User: The surface this antibody Fv covers is mostly β-strand, with a loop and a bit of helix, on a FeoA domain protein from the Terrabacteria group.

Target: MEQKSVYDMDIGEKGVISDLLNFDIKTRHRFLDLGIAPQSKITLLNRVNFKHLYLIEVDDVEFCIRKVDAKNVIVTIE

Starting Fv: VH: QVQLVQSGAEVKKPGASVKVSCKASGYTFTDRYMHWVRQAPGQGLEWMGRIQNKKGTTKYAPRLQDRVTMTRDTSTSTVYMELSSLRSEDTAVYYCASFKRPLAYWGQGTTVTVSS VL: DVVMTQSPLSLPVTLGQPASISCKSSQSLEDDLNILLLNWFQQRPGQSPRRLIYQLSKRAPGVPDRFSGSGSGTDFTLKISRVEAEDVGVYYCLQKFDTTDLFGQGTRLEIK

Folding the sequences together gives this model.
Amino acid sequence: MEQKSVYDMDIGEKGVISDLLNFDIKTRHRFLDLGIAPQSKITLLNRVNFKHLYLIEVDDVEFCIRKVDAKNVIVTIE
Amino acid sequence: QVQLVQSGAEVKKPGASVKVSCKASGYTFTDRYMHWVRQAPGQGLEWMGRIQNKKGTTKYAPRLQDRVTMTRDTSTSTVYMELSSLRSEDTAVYYCASFKRPLAYWGQGTTVTVSS
Amino acid sequence: DVVMTQSPLSLPVTLGQPASISCKSSQSLEDDLNILLLNWFQQRPGQSPRRLIYQLSKRAPGVPDRFSGSGSGTDFTLKISRVEAEDVGVYYCLQKFDTTDLFGQGTRLEIK
């Protein structure tokens, strides 16, 4: 099974979040509280603003996260 | 064939609580969030909050955070919204809704009337 | 703290003419994270709302191509290129902000 960050995913690619260990503790807690968490299904829906922003769907919720954060969301590709 | 069926109309006195139910069918309940939105007579839509059906985690609108509680029962595919310390300005139609793109599904609405 | 303000609040339009509805954020958002999460809903008299536009500019299934959404920064627009009688109703923008949703106050579209 291939692992990559959201930053490295292709548009339309799906996977399961494997870890958020590269975030500082405050940011990790915030992402977990939002529902962006290990074991959740994730799809990369689009990249916009010169690839600065990443539109994702985690389970049933859409999020738009910055490139710097997309590099730290680690995904096991389906 | 997605359906969201809500409990019936309620008349309450100021200071009481109300609990509205929303039963979902036609999709996998635990794959979705459920939102609650209300609409006072002649007024616009107000988002009240959401619950994640799988885990039961909630987020509420700041204005209502101290008075609203959302729960679910996965065995019956039902979500509940409870609003306490009712006031006359809480008179509204209360909707449950599923906002998964590209479509949105809404319950039929539940009228709650708060009067003395 | 952030509110979505619609204008106009009442919009009488002649059949067949264009209509434009504005939705503005009360604060300048520091990033563009929420711009893609803007939605437009239509509520016809006596009905539950329905989604017209999601992700700023994408039409929901079954929505005619006379409806279009656009915007940037704090300013968003719903356009109807040619108003039809079935378009009567109240239109709401909905912005996702962090984990909350913020509705505009609504724009009532009427045929004059």

What sits where?

Model: All structures and binding effects here are computed, from a model's assessment of the interface, rather than measured. With each chain numbered sequentially, the heavy chain meets the target's acidic E57, D60 and E62. The light chain covers the target's nonpolar V48, L55 and C64 and reaches R30 and R66.

User: Heavy-chain R50→Y with R101→I: good idea or bad idea for binding?

Model: Bad idea; predicted binding drops. Heavy-chain R50 only grazes the target's L34, but R101 lies against L45 and forms salt bridges with E57 and E62. Isoleucine cannot pair with those acids, a plausible cause, though the changes come together and the mutant cannot be placed reliably.

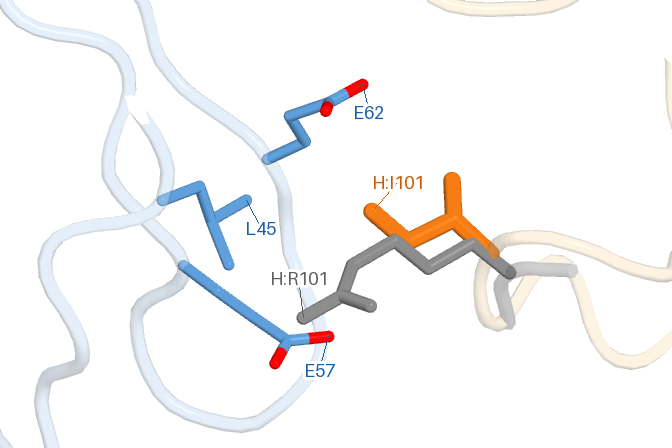
Heavy-chain R101→I beside target L45, E57 and E62, with the old side chain gray, the new one orange and target residues blue. These views use one predicted model apiece and draw its polar contacts as dashes; a bond that most other predictions lack is treated as absent in the text.

User: How does heavy-chain D31→S with light-chain L36→I and D98→V stack up against the running best?

Model: Behind it, by prediction. Heavy-chain D31 hardly meets the target, while light-chain L36 rests on target V48 and L55, and D98 pairs with target R30. The mutant reshapes a nonpolar contact and removes that charge pair, but without a dependable pose, no single change can be blamed.

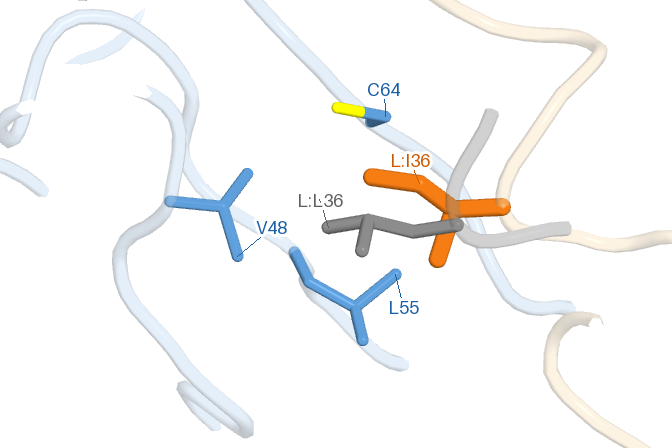
Light-chain L36→I with target V48, L55 and C64.

User: Are heavy-chain R32→Y and Y33→N, plus light-chain D98→F, harmful or helpful?

Model: Harmful, the model suggests. In the starting design, heavy-chain R32 skims target D60, while Y33 hydrogen-bonds to D60 through its backbone and leans on D60 and V61. Light-chain F98 cannot form a salt bridge with target R30. The mutant's own contacts are too uncertain to read.

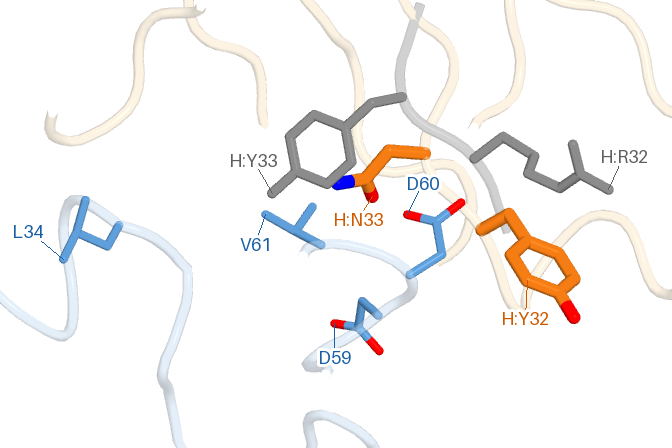
Heavy-chain Y33→N and R32→Y near target L34, D59, D60 and V61.

User: What's the verdict on heavy-chain Y33→N alone?

Model: Neutral; predicted binding is about unchanged. Asparagine gives up target V61 but keeps the backbone hydrogen bond to D60, so the ring looks dispensable. Heavy-chain D31 gains a salt bridge to target K41, while heavy-chain K100 loses D60 and light-chain D98 loses R30. The starting design remains the running best.

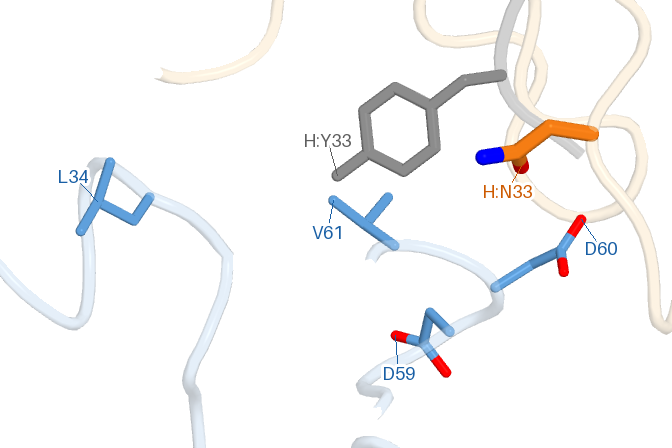
Heavy-chain Y33→N near target L34, D59, D60 and V61.

User: Would heavy-chain Y33→N with light-chain L36→Y and D98→G help or hurt the interaction?

Model: Help, as modelled, and all three carry forward. Light-chain Y36, in CDR-L1, keeps target V48 and L55 and also reaches L53, as suits a broad ring on a nonpolar patch. Light-chain G98 has no lasting contact.

Heavy-chain N33 adds a hydrogen bond to the backbone of target D60. Heavy-chain D31 and R32 pair with K41 and D60 respectively, while K100 lets go of E57 and D60. Since N33 alone is neutral, the light-chain changes probably contribute, though their shares are unclear.

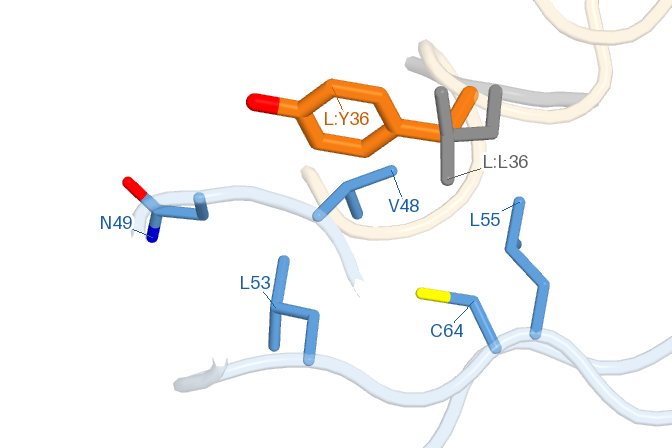
Light-chain L36→Y with target V48, N49, L53, L55 and C64.

User: How's binding affected by heavy-chain R101→G with light-chain I35→S and Y36→L?

Model: Negatively, in the prediction. Glycine strips away the CDR-H3 salt bridges to target E57 and E62, and heavy-chain R32 loses its bridge to D60. Light-chain L36 touches target V48, L53 and C64 but misses L55, while position 35 makes no consistent contact either way. Losing the arginine or the ring could each matter.

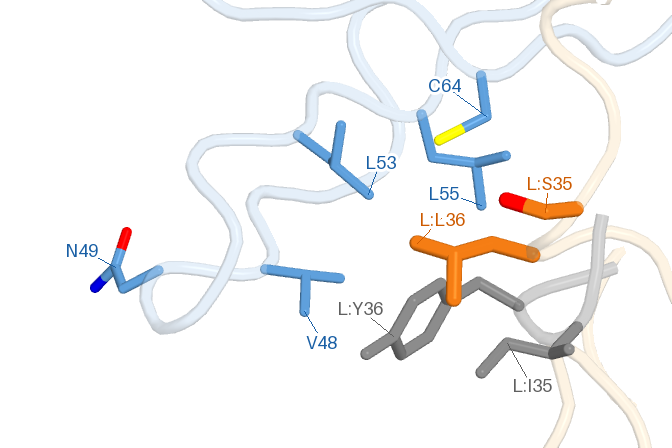
Light-chain Y36→L and I35→S near target V48, N49, L53, L55 and C64.

User: Heavy-chain D31→R: good idea or bad?

Model: Bad; computed affinity falls. This CDR-H1 aspartate pairs with target K41, whereas arginine carries the same charge as that lysine and only brushes D60. The lost salt bridge is the likely cost.

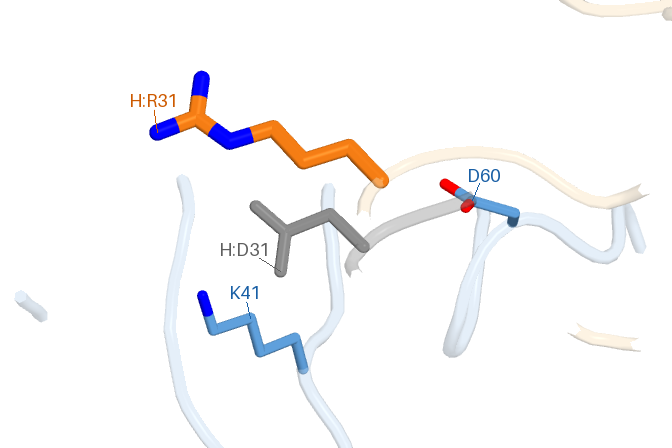
Heavy-chain D31→R with target K41 and D60.

User: How does heavy-chain T57→D with light-chain D31→A compare with the running best?

Model: Ahead of it in predicted binding, so both changes stay. Neither new residue holds onto the target. However, with light-chain D31 no longer grazing target R66, its neighbour D32 forms a salt bridge there. Removing an adjacent acid may let D32 settle into place.

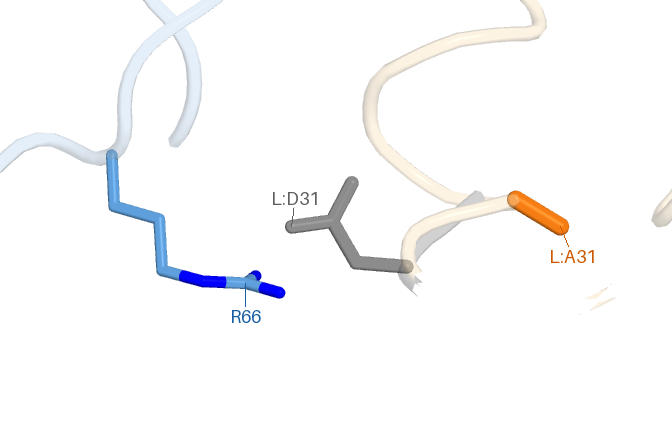
Light-chain D31→A with target R66.

User: Is reverting light-chain A31→D harmful or helpful?

Model: Harmful, apparently, going by the model. The restored aspartate makes no regular contact, and light-chain D32 loses target R66. Heavy-chain D57 is still present, so this isolates a benefit from the alanine, probably acting through its neighbour.

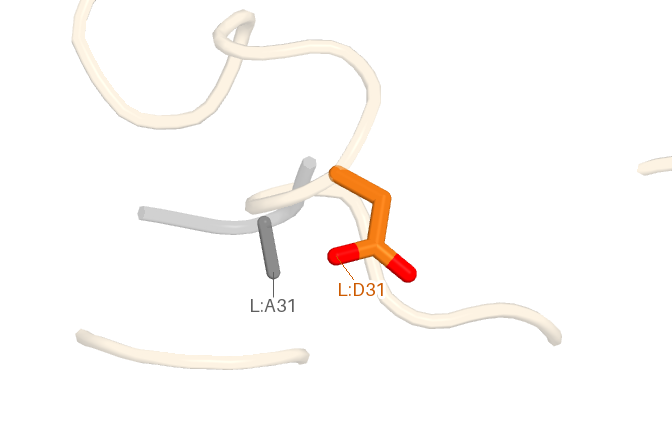
Light-chain A31→D, with the earlier binder overlaid on the new pose and no target residue near enough to draw.

User: What's the verdict on light-chain Y36→I?

Model: Very unfavourable, with much weaker predicted binding. Isoleucine touches target V48, L55 and C64 but falls short of L53. Light-chain D32 also loses R66, and L37 loses F63. Being nonpolar is evidently not enough here: the ring may both span the patch and position the surrounding loop.

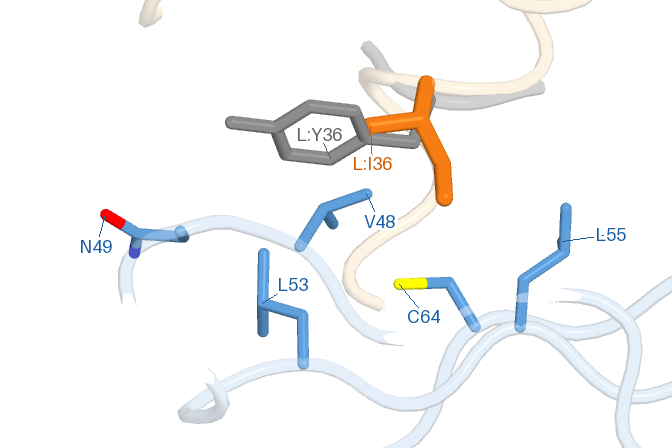
Light-chain Y36→I with target V48, N49, L53, L55 and C64.

User: Would heavy-chain R32→Q with light-chain E30→Y help or hurt?

Model: Neither, really, as computed. Heavy-chain Q32 trades the salt bridge with target D60 for a backbone hydrogen bond. Light-chain Y30 lies against target R30 and hydrogen-bonds to it, where glutamate made only glancing contact, and heavy-chain K55 pairs with target D59. Gains and losses may cancel, and neither change is kept.

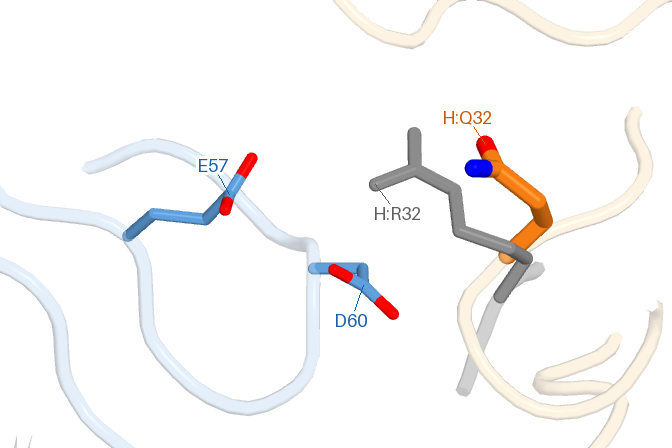
Heavy-chain R32→Q with target E57 and D60.

User: How's binding affected by light-chain L37→Y?

Model: Very negatively, the prediction says. The leucine fits against the target strand at E62, F63 and C64. Tyrosine may be too bulky there, though the model finds no convincing pose to confirm that.

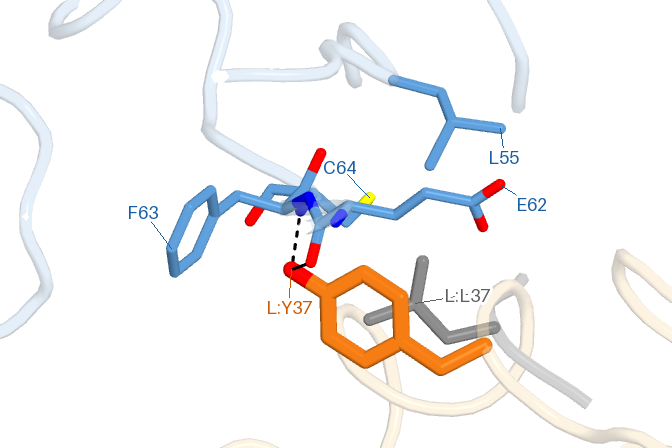
Light-chain L37→Y with target L55, E62, F63 and C64.

User: And light-chain F97→L, good idea or bad?

Model: Good idea; predicted affinity rises, and this becomes the running best. Neither side chain at this CDR-L3 position stays in contact with the target. Light-chain T99 now rests on target V61, and heavy-chain R32 gains a salt bridge to E57. The effect seems indirect, and the contacts don't show how it arises.

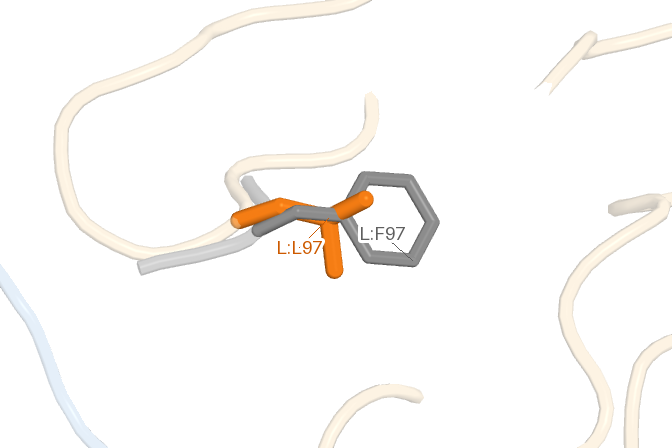
Light-chain F97→L, with no target residue near enough to draw.

User: Where does heavy-chain D31→E with light-chain A31→D and L33→I stand against the running best?

Model: Far behind it in modelled binding. Heavy-chain E31 keeps the charge but loses the salt bridge to target K41, perhaps because it is longer. With light-chain D31 back, D32 again loses target R66. Light-chain I33 preserves leucine's contacts with L53, C64 and R66, so the lost bridges are the more visible suspects.

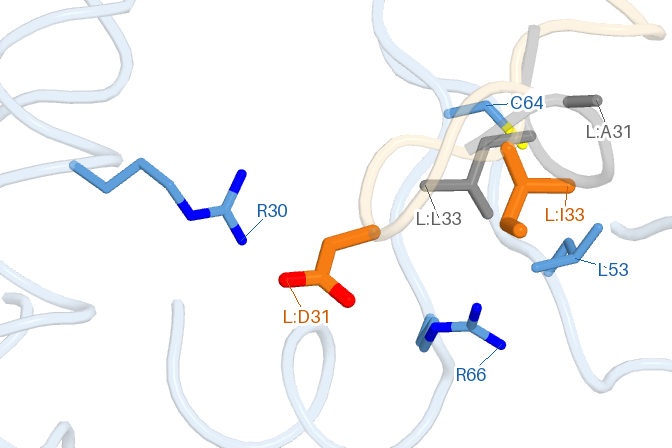
Light-chain L33→I and A31→D near target R30, L53, C64 and R66.

User: Is heavy-chain Q52→Y with light-chain D32→T and Y36→M harmful or helpful?

Model: Very harmful, by prediction. Heavy-chain Y52 packs against target D59 and hydrogen-bonds to it, where glutamine scarcely reached, and heavy-chain K55 pairs with D59 too. But light-chain T32 loses target R66, and M36 keeps V48 and L55 while giving up L53 and C64. Those losses appear to outweigh the gains.

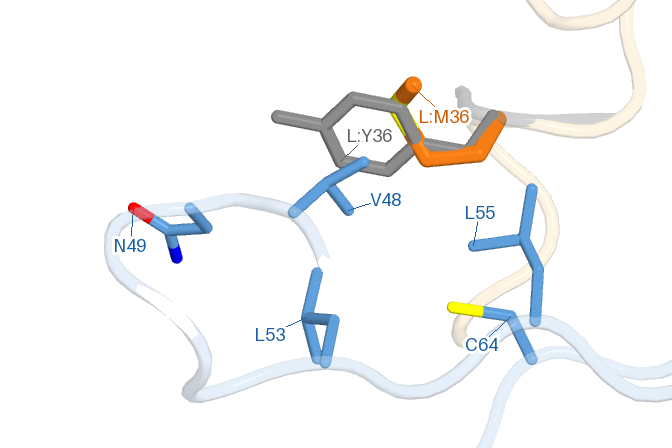
Light-chain Y36→M with target V48, N49, L53, L55 and C64.

User: What's the verdict on light-chain L33→D, L37→K and Q55→R?

Model: Strongly unfavourable for predicted binding. Light-chain L33 covers target L53, C64 and R66, L37 lies along E62 and F63, and Q55 rests on L55. All three become charged, and burying charge against a largely nonpolar surface is usually costly. That remains an inference, since no trustworthy pose emerges.

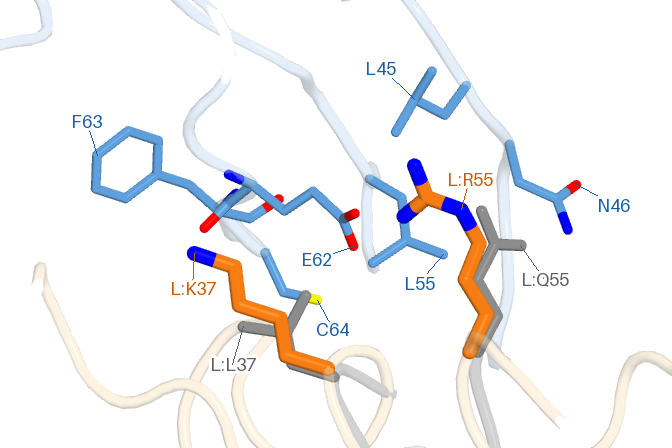
Light-chain L37→K and Q55→R, overlaid on the earlier design's pose, with target L45, N46, L55, E62, F63 and C64.

User: Which design is best overall?

Model: The one carrying heavy-chain Y33→N and T57→D with light-chain D31→A, L36→Y, F97→L and D98→G. It is predicted to bind far better than the start, with moderate confidence in its interface.

Final Fv: VH: QVQLVQSGAEVKKPGASVKVSCKASGYTFTDRNMHWVRQAPGQGLEWMGRIQNKKGDTKYAPRLQDRVTMTRDTSTSTVYMELSSLRSEDTAVYYCASFKRPLAYWGQGTTVTVSS VL: DVVMTQSPLSLPVTLGQPASISCKSSQSLEADLNIYLLNWFQQRPGQSPRRLIYQLSKRAPGVPDRFSGSGSGTDFTLKISRVEAEDVGVYYCLQKLGTTDLFGQGTRLEIK

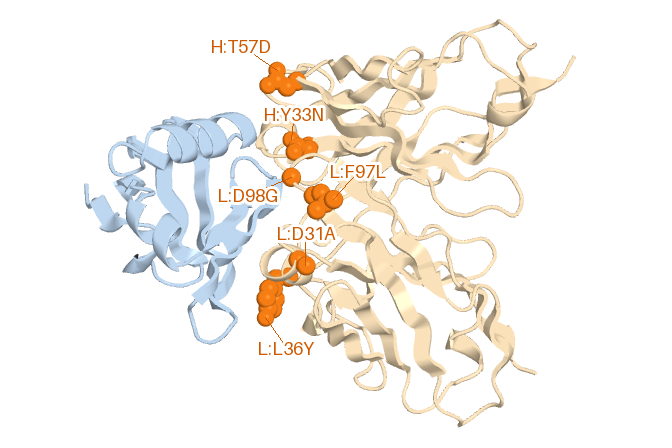
The whole final complex, with the target pale blue, the binder pale orange and side chains that differ from the start as orange spheres.

User: So what does this target want from a binder?

Model: The predictions favor nonpolar cover flanked by matched charges. Light-chain Y36 spreads a ring over target V48, L53, L55 and C64, with leucines at light-chain 33 and 37 alongside. Heavy-chain R101 and R32 meet the target's acidic E57, D60 and E62, though R101 is never changed alone and R32 may be replaceable. Heavy-chain N33 hydrogen-bonds to D60. Aspartates at heavy-chain 31 and light-chain 32 pair with target K41 and R66. Just off the interface, alanine at light-chain 31 and leucine at 97 are favored.

The predictions argue against swapping the ring at light-chain 36 for an aliphatic side chain, putting tyrosine at 37 or aspartate at 31, reversing the charge at heavy-chain 31, and placing charges over the nonpolar patch.